# Mutating an antibody Fv against ribosomal protein S7

The target is eukaryotic 40S ribosomal protein S7, a component of the small ribosomal subunit. The antibody's site covers an N-terminal loop, the helical segments on either side of it, and a neighbouring patch of β-strands.

Target sequence: MSAAVKVLSANPTELELQVAQAFIDLEANSDLKAELRPLQFKSVKEIEVSGNKKAIVILVPVSLLSAYHKVQIRLTRELEKKFPDQHVVFLAERRILPKPARGSRLGQKRPKSRTLTAVHEKILDDLVFPTEIVGKRVRYCVGGNKIAKVLLDSKDSTNIDYKLETFQSIYQKLTGKQVVFEIPSKTL

Starting Fv: VH: QVHLVQSGAEVKKPGASVKVSCKASGYTLTKHGIHWVRQAPGQRLEWMGWIFLKIGATRYSQKFQDRVTITRDTSASTAYMELSSLRSEDTAVYYCALNTRDDWSSGFDIWGQGTMVTVSS VL: DIVMTQSPDSLAVSLGERATINCKSSQNPYIFILGKSLLAWYQQKPGQPPKLLFYWASTRASGVPDRFSGSGSGTDFTLTISSLQAEDVAVYYCHQEGERSLTFGGGTKVEIK

Predicted complex (target, then binder):
Amino acid sequence: MSAAVKVLSANPTELELQVAQAFIDLEANSDLKAELRPLQFKSVKEIEVSGNKKAIVILVPVSLLSAYHKVQIRLTRELEKKFPDQHVVFLAERRILPKPARGSRLGQKRPKSRTLTAVHEKILDDLVFPTEIVGKRVRYCVGGNKIAKVLLDSKDSTNIDYKLETFQSIYQKLTGKQVVFEIPSKTL
Amino acid sequence: QVHLVQSGAEVKKPGASVKVSCKASGYTLTKHGIHWVRQAPGQRLEWMGWIFLKIGATRYSQKFQDRVTITRDTSASTAYMELSSLRSEDTAVYYCALNTRDDWSSGFDIWGQGTMVTVSS
Amino acid sequence: DIVMTQSPDSLAVSLGERATINCKSSQNPYIFILGKSLLAWYQQKPGQPPKLLFYWASTRASGVPDRFSGSGSGTDFTLTISSLQAEDVAVYYCHQEGERSLTFGGGTKVEIK
Repeated sequence: MSAAVKVLSANPTELELQVAQAFIDLEANSDLKAELRPLQFKSVKEIEVSGNKKAIVILVPVSLLSAYHKVQIRLTRELEKKFPDQHVVFLAERRILPKPARGSRLGQKRPKSRTLTAVHEKILDDLVFPTEIVGKRVRYCVGGNKIAKVLLDSKDSTNIDYKLETFQSIYQKLTGKQVVFEIPSKTL
Repeated sequence: QVHLVQSGAEVKKPGASVKVSCKASGYTLTKHGIHWVRQAPGQRLEWMGWIFLKIGATRYSQKFQDRVTITRDTSASTAYMELSSLRSEDTAVYYCALNTRDDWSSGFDIWGQGTMVTVSS
Repeated sequence: DIVMTQSPDSLAVSLGERATINCKSSQNPYIFILGKSLLAWYQQKPGQPPKLLFYWASTRASGVPDRFSGSGSGTDFTLTISSLQAEDVAVYYCHQEGERSLTFGGGTKVEIK
């Protein structure tokens, strides 16, 4: 099976083909063959995060998100071995539809799932998987900035607690919004 | 600087094959693949497929996948496009092209000079 | 496959006047995470390969004069030449990257009236 089968981008980059090859290698050399075979991704973006570290963001089709969730913890671990010193993050690619113009008679109804706010909240869900968000609070800072405090369930938090700063950086770069993730019952 | 230099014009009979070369100089083989695009006289451009010279990965457009084979010679920094079972409607200029920019940009900023392939009895 | 429709098929414009070329895609080329549409414009003169004018719909390629501008969103895109010059006589193509394939528009021939 060619690595090109795993990447949906029409003009892939070398990094995208390297990630695709890692999917093929894991499919061939692990007990995840059945779970990995249907998986494909749209693209890969390398994002600089704090401390001159980089994160590999893999964009997946929303239609495959459930299939990714079944293997994501183990797939993330294996990819981080192949790309040392980089955190691997999965996000589903969702479209944002613009608000209809006021008075537009030809605009189609926009599902709430396609609004800017809804897509940005789904990014948070994707970032912290398998951990669940149990609460959010917004703090309004001097100068007009907002900081969202996102509370995570402590169950399964050890799968992602080493990446919280990476998630905050990715969210800011993608949305322009500041976020702080907190796990209740953990000190600082 | 990146340059793409293609092989010269060819005249072929129906049913034959043609193999066009595209030599890439000054390009690191690690960013994007080399694409093949054709243009029949007075017609739009048609994408045929791509190859990564370093790793040999390929993709073909659905229209051409049964007749096109894209290969490489990594030591010569050269891609080849072979189109088989030629028909008169395959008469076209065949281009190779590259995107030399970052990961998620679009568009080909470097093009070969084109290779005219004429299919006639 | 993506269908790309350009209009008009040909356009005659007086020197110094505005030329407007439209491109409509059957599939929105917008990439949310980039905030960009993967849509390009090319200029092609007879006997020459295409020359890239714009990528990401509105980002000017190197060496492209300021009189050219690219715009649009959703599925509708526009290339504008604000003041047509003699050297701008060419065929203009839009181009979109889709899922596993790339598609060009049918072209718009720009001539001097």

Every structure and every effect on binding described here is computed rather than measured. Antibody residues are labelled HC (heavy chain) or LC (light chain) and numbered sequentially along each chain; unlabelled residues belong to the target. Each candidate is made from, and compared with, the best design so far, called the parent.

## The CDR3 loops at the target's N-terminal loop

The first candidate, HC N99S/LC E97W, is predicted to bind more weakly and is set aside. HC Asn99 in CDR-H3 only grazes Asn11, while LC Glu97 in CDR-L3 lies just within reach of Ala10 and Asn11. A bulky tryptophan may be hard to fit there, but the mutant complex cannot be modelled reliably, and either mutation could be responsible.

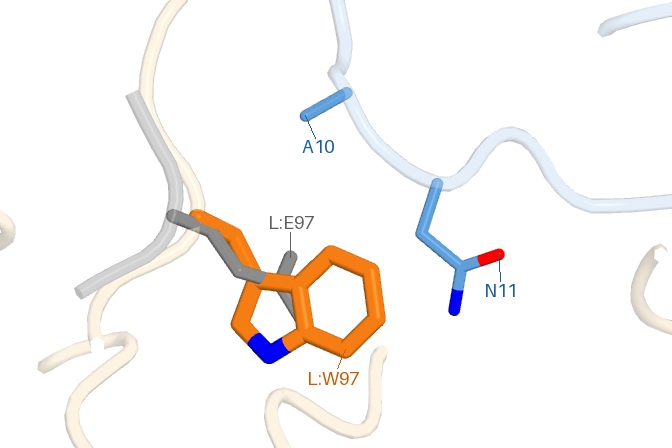
LC E97W is shown near target Ala10 and Asn11, with the old side chain in gray, the new one in orange and target residues in blue. Only one of the repeated predictions is pictured each time, with dashes for its possible hydrogen bonds; the discussion ignores those that don't recur across predictions.

With LC E99F, predicted binding is greatly reduced, so the parent stays. The CDR-L3 glutamate rests against Leu8, which might seem to invite a hydrophobic replacement. The mutant has no dependable placement on the target, leaving it unclear whether the lost charge or the added ring is at fault.

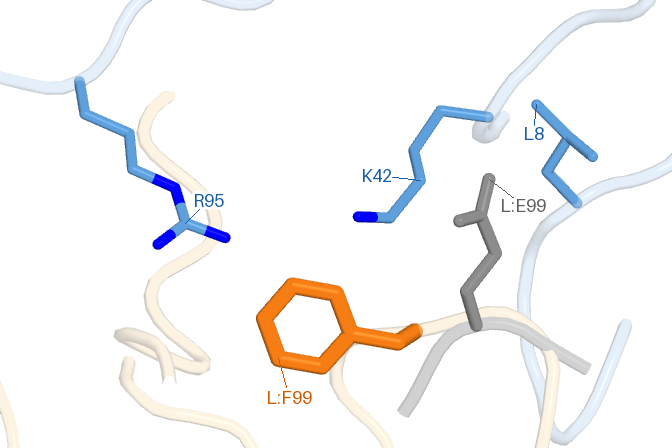
LC E99F is shown with target Leu8, Lys42 and Arg95.

## The tip of CDR-L1

The predicted effect of LC F32S is strongly negative, and it is discarded. In the parent, LC Phe32 nestles against Ile96, Val119 and Ile123. Serine is too small and polar to cover such a surface, so lost hydrophobic packing is a plausible cause, although the mutant's model is too uncertain to confirm it.

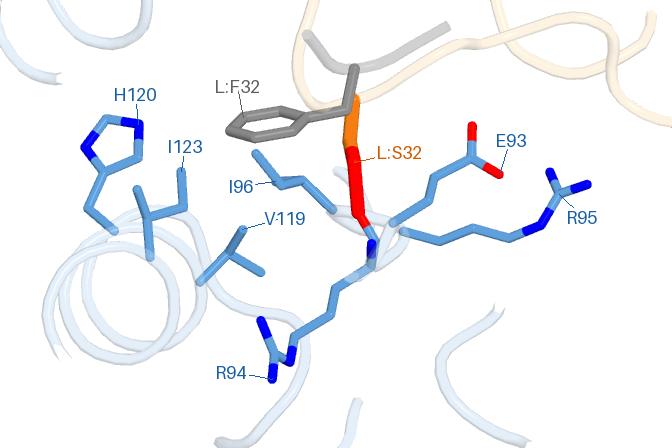
LC F32S is shown among target residues including Glu93, Ile96, Val119 and Ile123.

## Along the N-terminal loop and into the helix

HC H32R improves predicted binding and becomes the parent. The CDR-H1 histidine lies against Asn11 and hydrogen-bonds to it; arginine instead bonds to that residue's backbone and leans on Thr13. HC Trp104 also picks up Thr13, while giving up a hydrogen bond to the Val44 backbone. A long, flexible hydrogen-bond donor may simply fit this loop better.

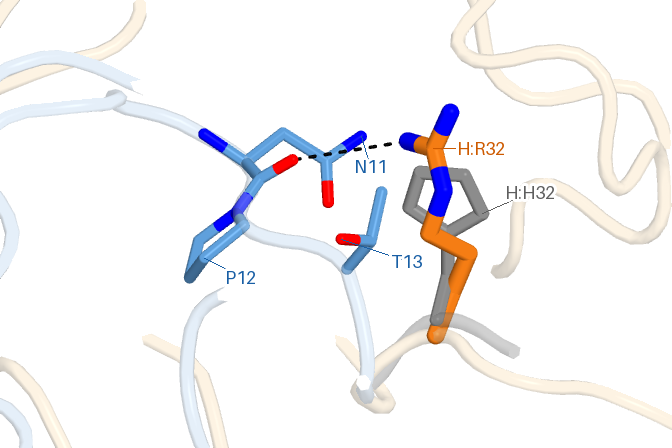
HC H32R is shown beside target Asn11, Pro12 and Thr13.

HC R59L reduces predicted binding and is not kept. This CDR-H2 arginine hydrogen-bonds to the backbone of Ala4, Val7 and Ser9, whereas leucine merely brushes Ala10. A hydrocarbon side chain offers backbone carbonyls no donor, and new contacts from HC Trp104 and CDR-L3 apparently do not make up the difference.

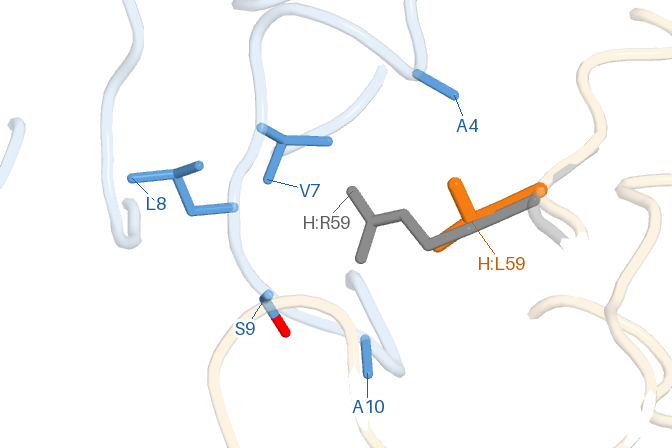
HC R59L is shown with target Ala4 and the stretch from Val7 to Ala10.

For HC R32P/LC G98Y, the predicted effect is negative, and the parent is retained. In CDR-L3, tyrosine replaces a glycine that hardly meets the target, adding packing and a hydrogen bond with Arg95. In CDR-H1, proline gives up arginine's hold on Asn11 and Thr13, and HC Ile55 also parts from Leu17. The heavy-chain losses may outweigh the gain, but neither mutation is tested alone.

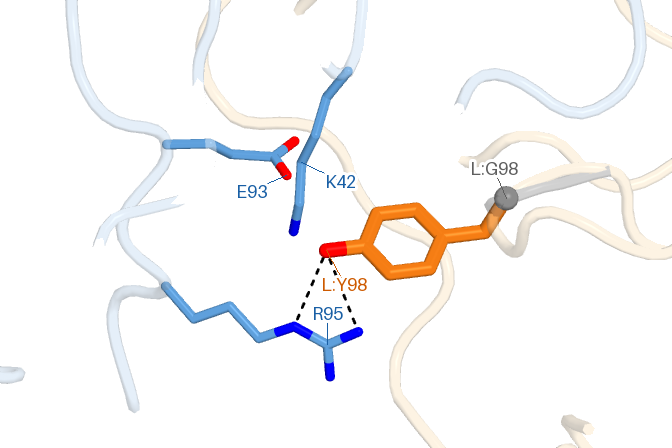
LC G98Y is shown near target Lys42, Glu93 and Arg95.

HC F52S leaves predicted binding essentially unchanged, so phenylalanine stays. Its ring in CDR-H2 covers Pro12, Thr13 and Leu17; serine trades that packing for a hydrogen bond to Glu14. Elsewhere, HC Trp104 and LC Arg100 gain bonds to the target backbone, while HC Trp104 and LC Ile33 lose some packing. The polar gains seem to balance the losses.

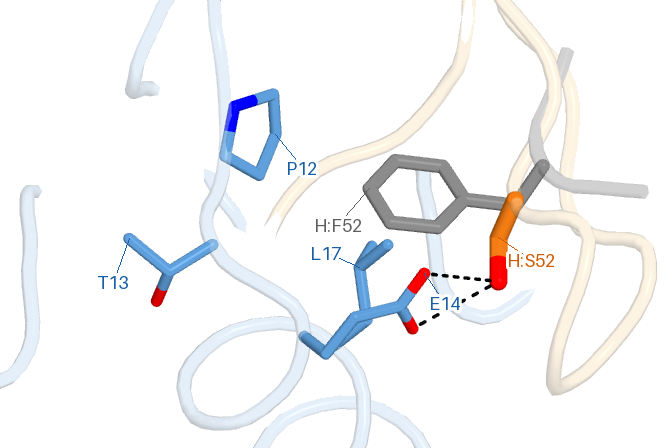
HC F52S is shown with target Pro12, Thr13, Glu14 and Leu17.

The candidate HC K31H/LC R100V is predicted to bind far more weakly and is dropped. HC His31 in CDR-H1 preserves lysine's main-chain hydrogen bond with Glu14. LC Val100 in CDR-L3, however, loses arginine's main-chain bond with Leu8, perhaps because a β-branched residue shifts the loop. HC Trp104 also leaves Thr13, although HC Lys54 gains a salt bridge to Glu14. The contacts cast suspicion on the LC mutation without proving it responsible.

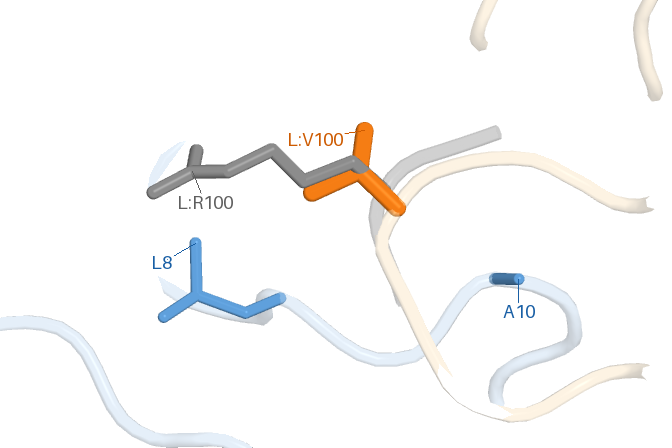
LC R100V is shown beside target Leu8 and Ala10.

HC F52L sharply reduces predicted binding and is rejected. Leucine looks like a gentler substitute than serine for the ring on Pro12, Thr13 and Leu17, yet it yields no trustworthy model of the complex. One possibility is that it supplies neither phenylalanine's flat surface nor serine's compensating hydrogen bond. Keeping a position hydrophobic does not guarantee a similar result.

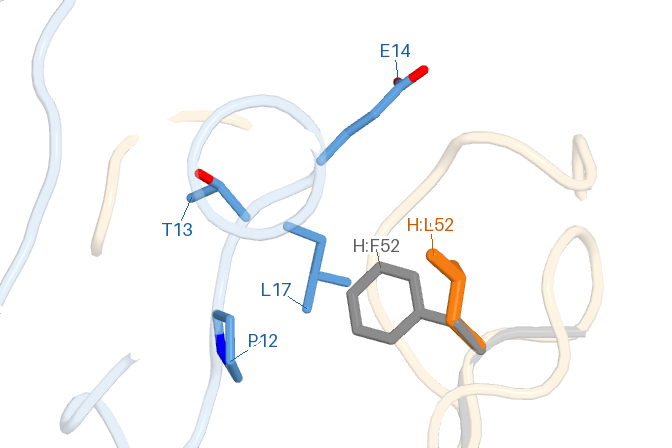
HC F52L is shown with target Pro12, Thr13, Glu14 and Leu17.

## CDR-L1 and the β-strands

LC I31H is predicted to bind more tightly and takes over as the parent. Isoleucine sits loosely by Ser43, Leu59 and Glu93, while histidine forms a hydrogen bond to Ser43. A polar side chain probably makes better use of this partly polar spot. The gain comes even though HC Arg32 loses its bond to the Asn11 backbone.

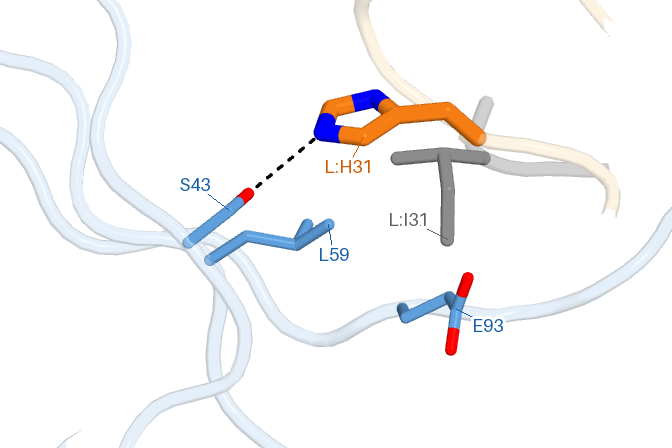
LC I31H is shown near target Ser43, Leu59 and Glu93.

With HC D102G/LC I33F, predicted binding is greatly improved, and both mutations are carried forward. LC Ile33 contacts Lys45, Val57, Leu59 and Leu174; phenylalanine keeps these and extends to Ser43 and Val44. Neither aspartate nor glycine at HC position 102 in CDR-H3 makes a lasting target contact.

The heavy chain also resettles. HC Lys54 forms a salt bridge with Glu14 and HC Arg59 reaches the Ala10 backbone, while HC Lys31 loses its Glu14 bond and HC Arg32 and HC Phe52 leave Thr13. Fuller coverage of the hydrophobic strand patch is an appealing explanation, but glycine could contribute by changing the shape of CDR-H3, so the credit belongs to the pair.

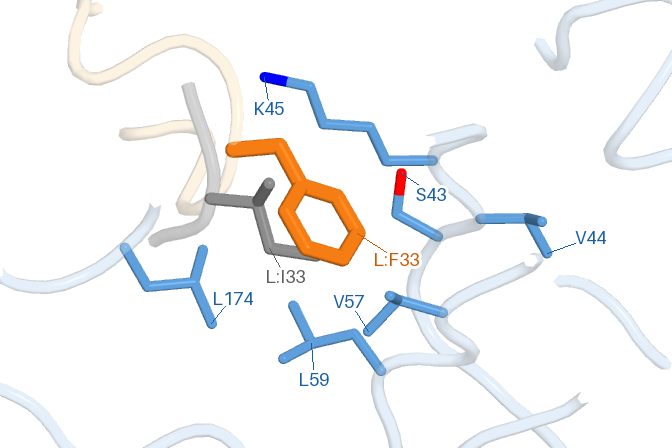
LC I33F is shown with target Ser43, Val44, Lys45, Val57, Leu59 and Leu174.

## CDR-H1 and CDR-H2 at the helix and loop

HC K31N makes little difference to predicted binding and is not adopted. In this parent, HC Lys31 only skims Glu14, and asparagine does the same. The lysine's positive charge seems to add little despite the nearby acid.

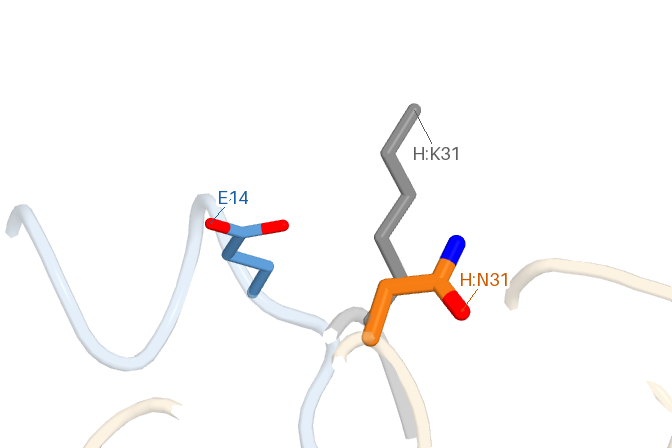
HC K31N is shown beside target Glu14.

Predicted binding is about the same with HC I55F, so the parent stands. The CDR-H2 isoleucine rests on Leu17. Phenylalanine spreads onto Glu14 and Gln18 as well, but HC Ala57 loses its own contact with Leu17. The larger side chain may mostly redistribute packing along the helix.

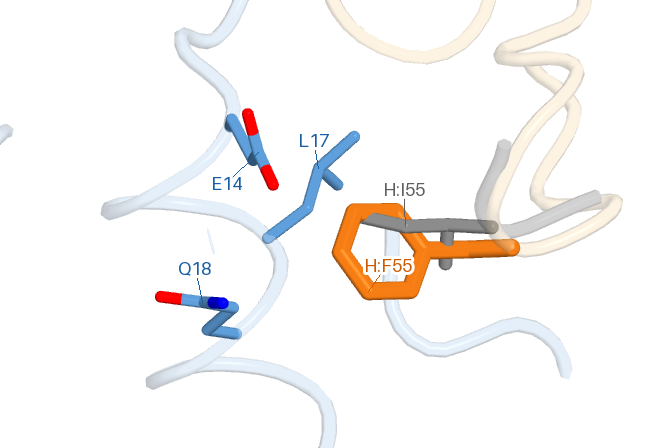
HC I55F is shown with target Glu14, Leu17 and Gln18.

HC H35R/HC R59Y has a negative predicted effect and is left behind. In CDR-H1, arginine reproduces histidine's packing and hydrogen bonding with Asn11. In CDR-H2, tyrosine lies against Ala4 but forfeits arginine's bonds to the backbone of Ala4, Val7, Ser9 and Ala10. LC Gly98 also loses its main-chain bond with Ala10. Given the result for HC R59L, the missing network is the likelier cause, though HC H35R may share the blame.

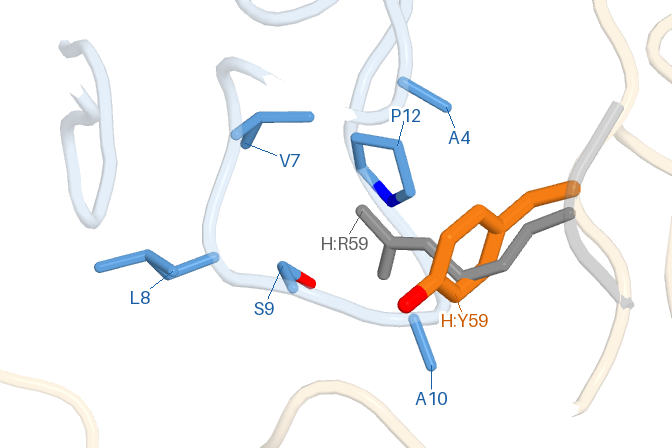
HC R59Y is shown with target Ala4, Val7 through Ala10, and Pro12.

## The strand patch and the helix edge

HC I55S/LC F33Q is predicted to bind much more weakly, and neither mutation is kept. Serine lets go of Leu17. In CDR-L1, glutamine still lies against Lys45 and Leu59, and the residue hydrogen-bonds with Ser43, Lys45 and the Val57 backbone. Yet it covers less of the patch, LC His31 loses its Ser43 bond, and HC Lys54 loses its packing against Glu14. New hydrogen bonds apparently cannot repay the lost hydrophobic contact, though the cost cannot be divided between the mutations.

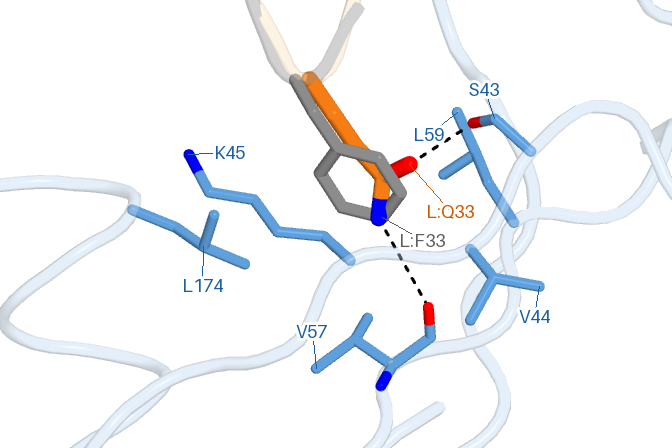
LC F33Q is shown with target Ser43 through Lys45, Val57, Leu59 and Leu174.

LC F33Y causes a large drop in predicted binding, so phenylalanine remains. Tyrosine retains most of the ring's contacts and adds a hydrogen bond to the Val57 backbone, but it loses Val44. Again, LC His31 loses its bond to Ser43 and HC Lys54 its packing on Glu14. Accommodating the hydroxyl may displace the loop, and stripping water from it may cost more than its new bond returns.

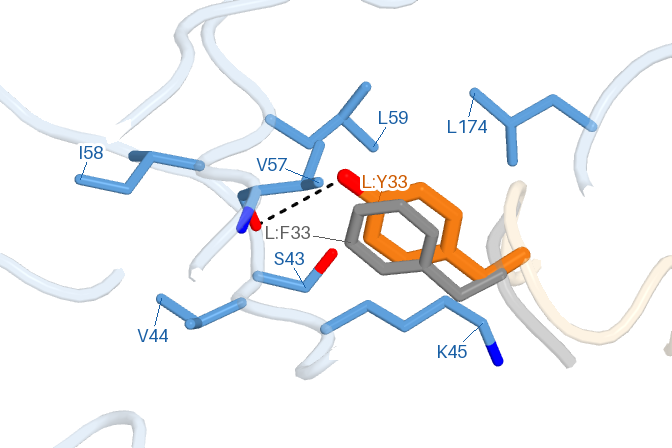
LC F33Y is shown with target Ser43 through Lys45, Val57 through Leu59, and Leu174.

The predicted effect of HC T30H is roughly neutral, and the parent is kept. This CDR-H1 threonine has only a glancing contact with Glu14, and histidine engages nothing consistently. The position appears too peripheral for this swap to matter.

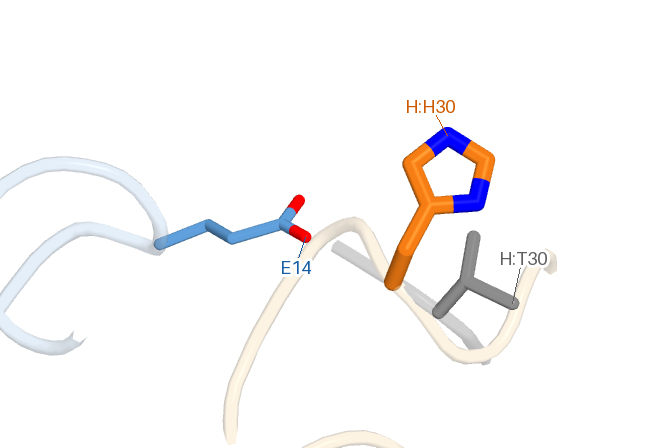
HC T30H is shown near target Glu14.

## The interface as a whole

The best design carries HC H32R/HC D102G/LC I31H/LC I33F. It is predicted to bind far more tightly than the starting Fv, and its interface is modelled with confidence.

Final Fv: VH: QVHLVQSGAEVKKPGASVKVSCKASGYTLTKRGIHWVRQAPGQRLEWMGWIFLKIGATRYSQKFQDRVTITRDTSASTAYMELSSLRSEDTAVYYCALNTRGDWSSGFDIWGQGTMVTVSS VL: DIVMTQSPDSLAVSLGERATINCKSSQNPYHFFLGKSLLAWYQQKPGQPPKLLFYWASTRASGVPDRFSGSGSGTDFTLTISSLQAEDVAVYYCHQEGERSLTFGGGTKVEIK

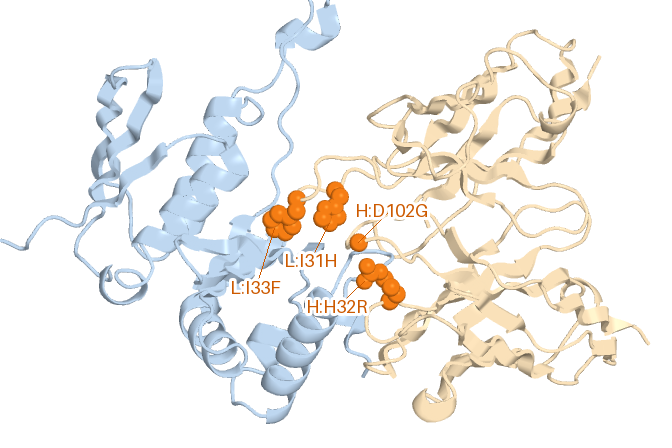
The whole final complex is shown with the target in pale blue, the antibody in pale orange and the side chains that differ from the start as orange spheres.

On the strands, the predictions favor phenylalanine at LC position 33, against Val57, Leu59 and Leu174, with LC His31 as a polar partner for Ser43. They also favor keeping LC Phe32, which now lies on Leu59 and Glu93. LC Glu99 is preferred to an aromatic ring and ends up salt-bridged to Lys42, despite the like charge of nearby Glu93.

Along the N-terminal loop, they favor hydrogen bonds to the target backbone, especially from the side chain of HC Arg59, supported by HC Trp50 and the main chain of LC Gly98 and LC Arg100. HC His35 and LC Glu97 supply polar partners for Asn11. HC Arg32 and HC Gly102 arrive in favorable steps, but neither has a clear contact in the final model.

At the helix, HC Lys54 pairs with Glu14, while HC Phe52, HC Ile55 and HC Ala57 give Leu17 hydrophobic cover. Extra bulk at HC position 55 brings no predicted benefit, nor do the swaps tried at HC positions 30 and 31.

The predictions argue against hydrophobic or aromatic replacements for HC Arg59, leucine at HC position 52, and serine at LC position 32. They also disfavor adding polarity at LC position 33, even when it brings a new hydrogen bond.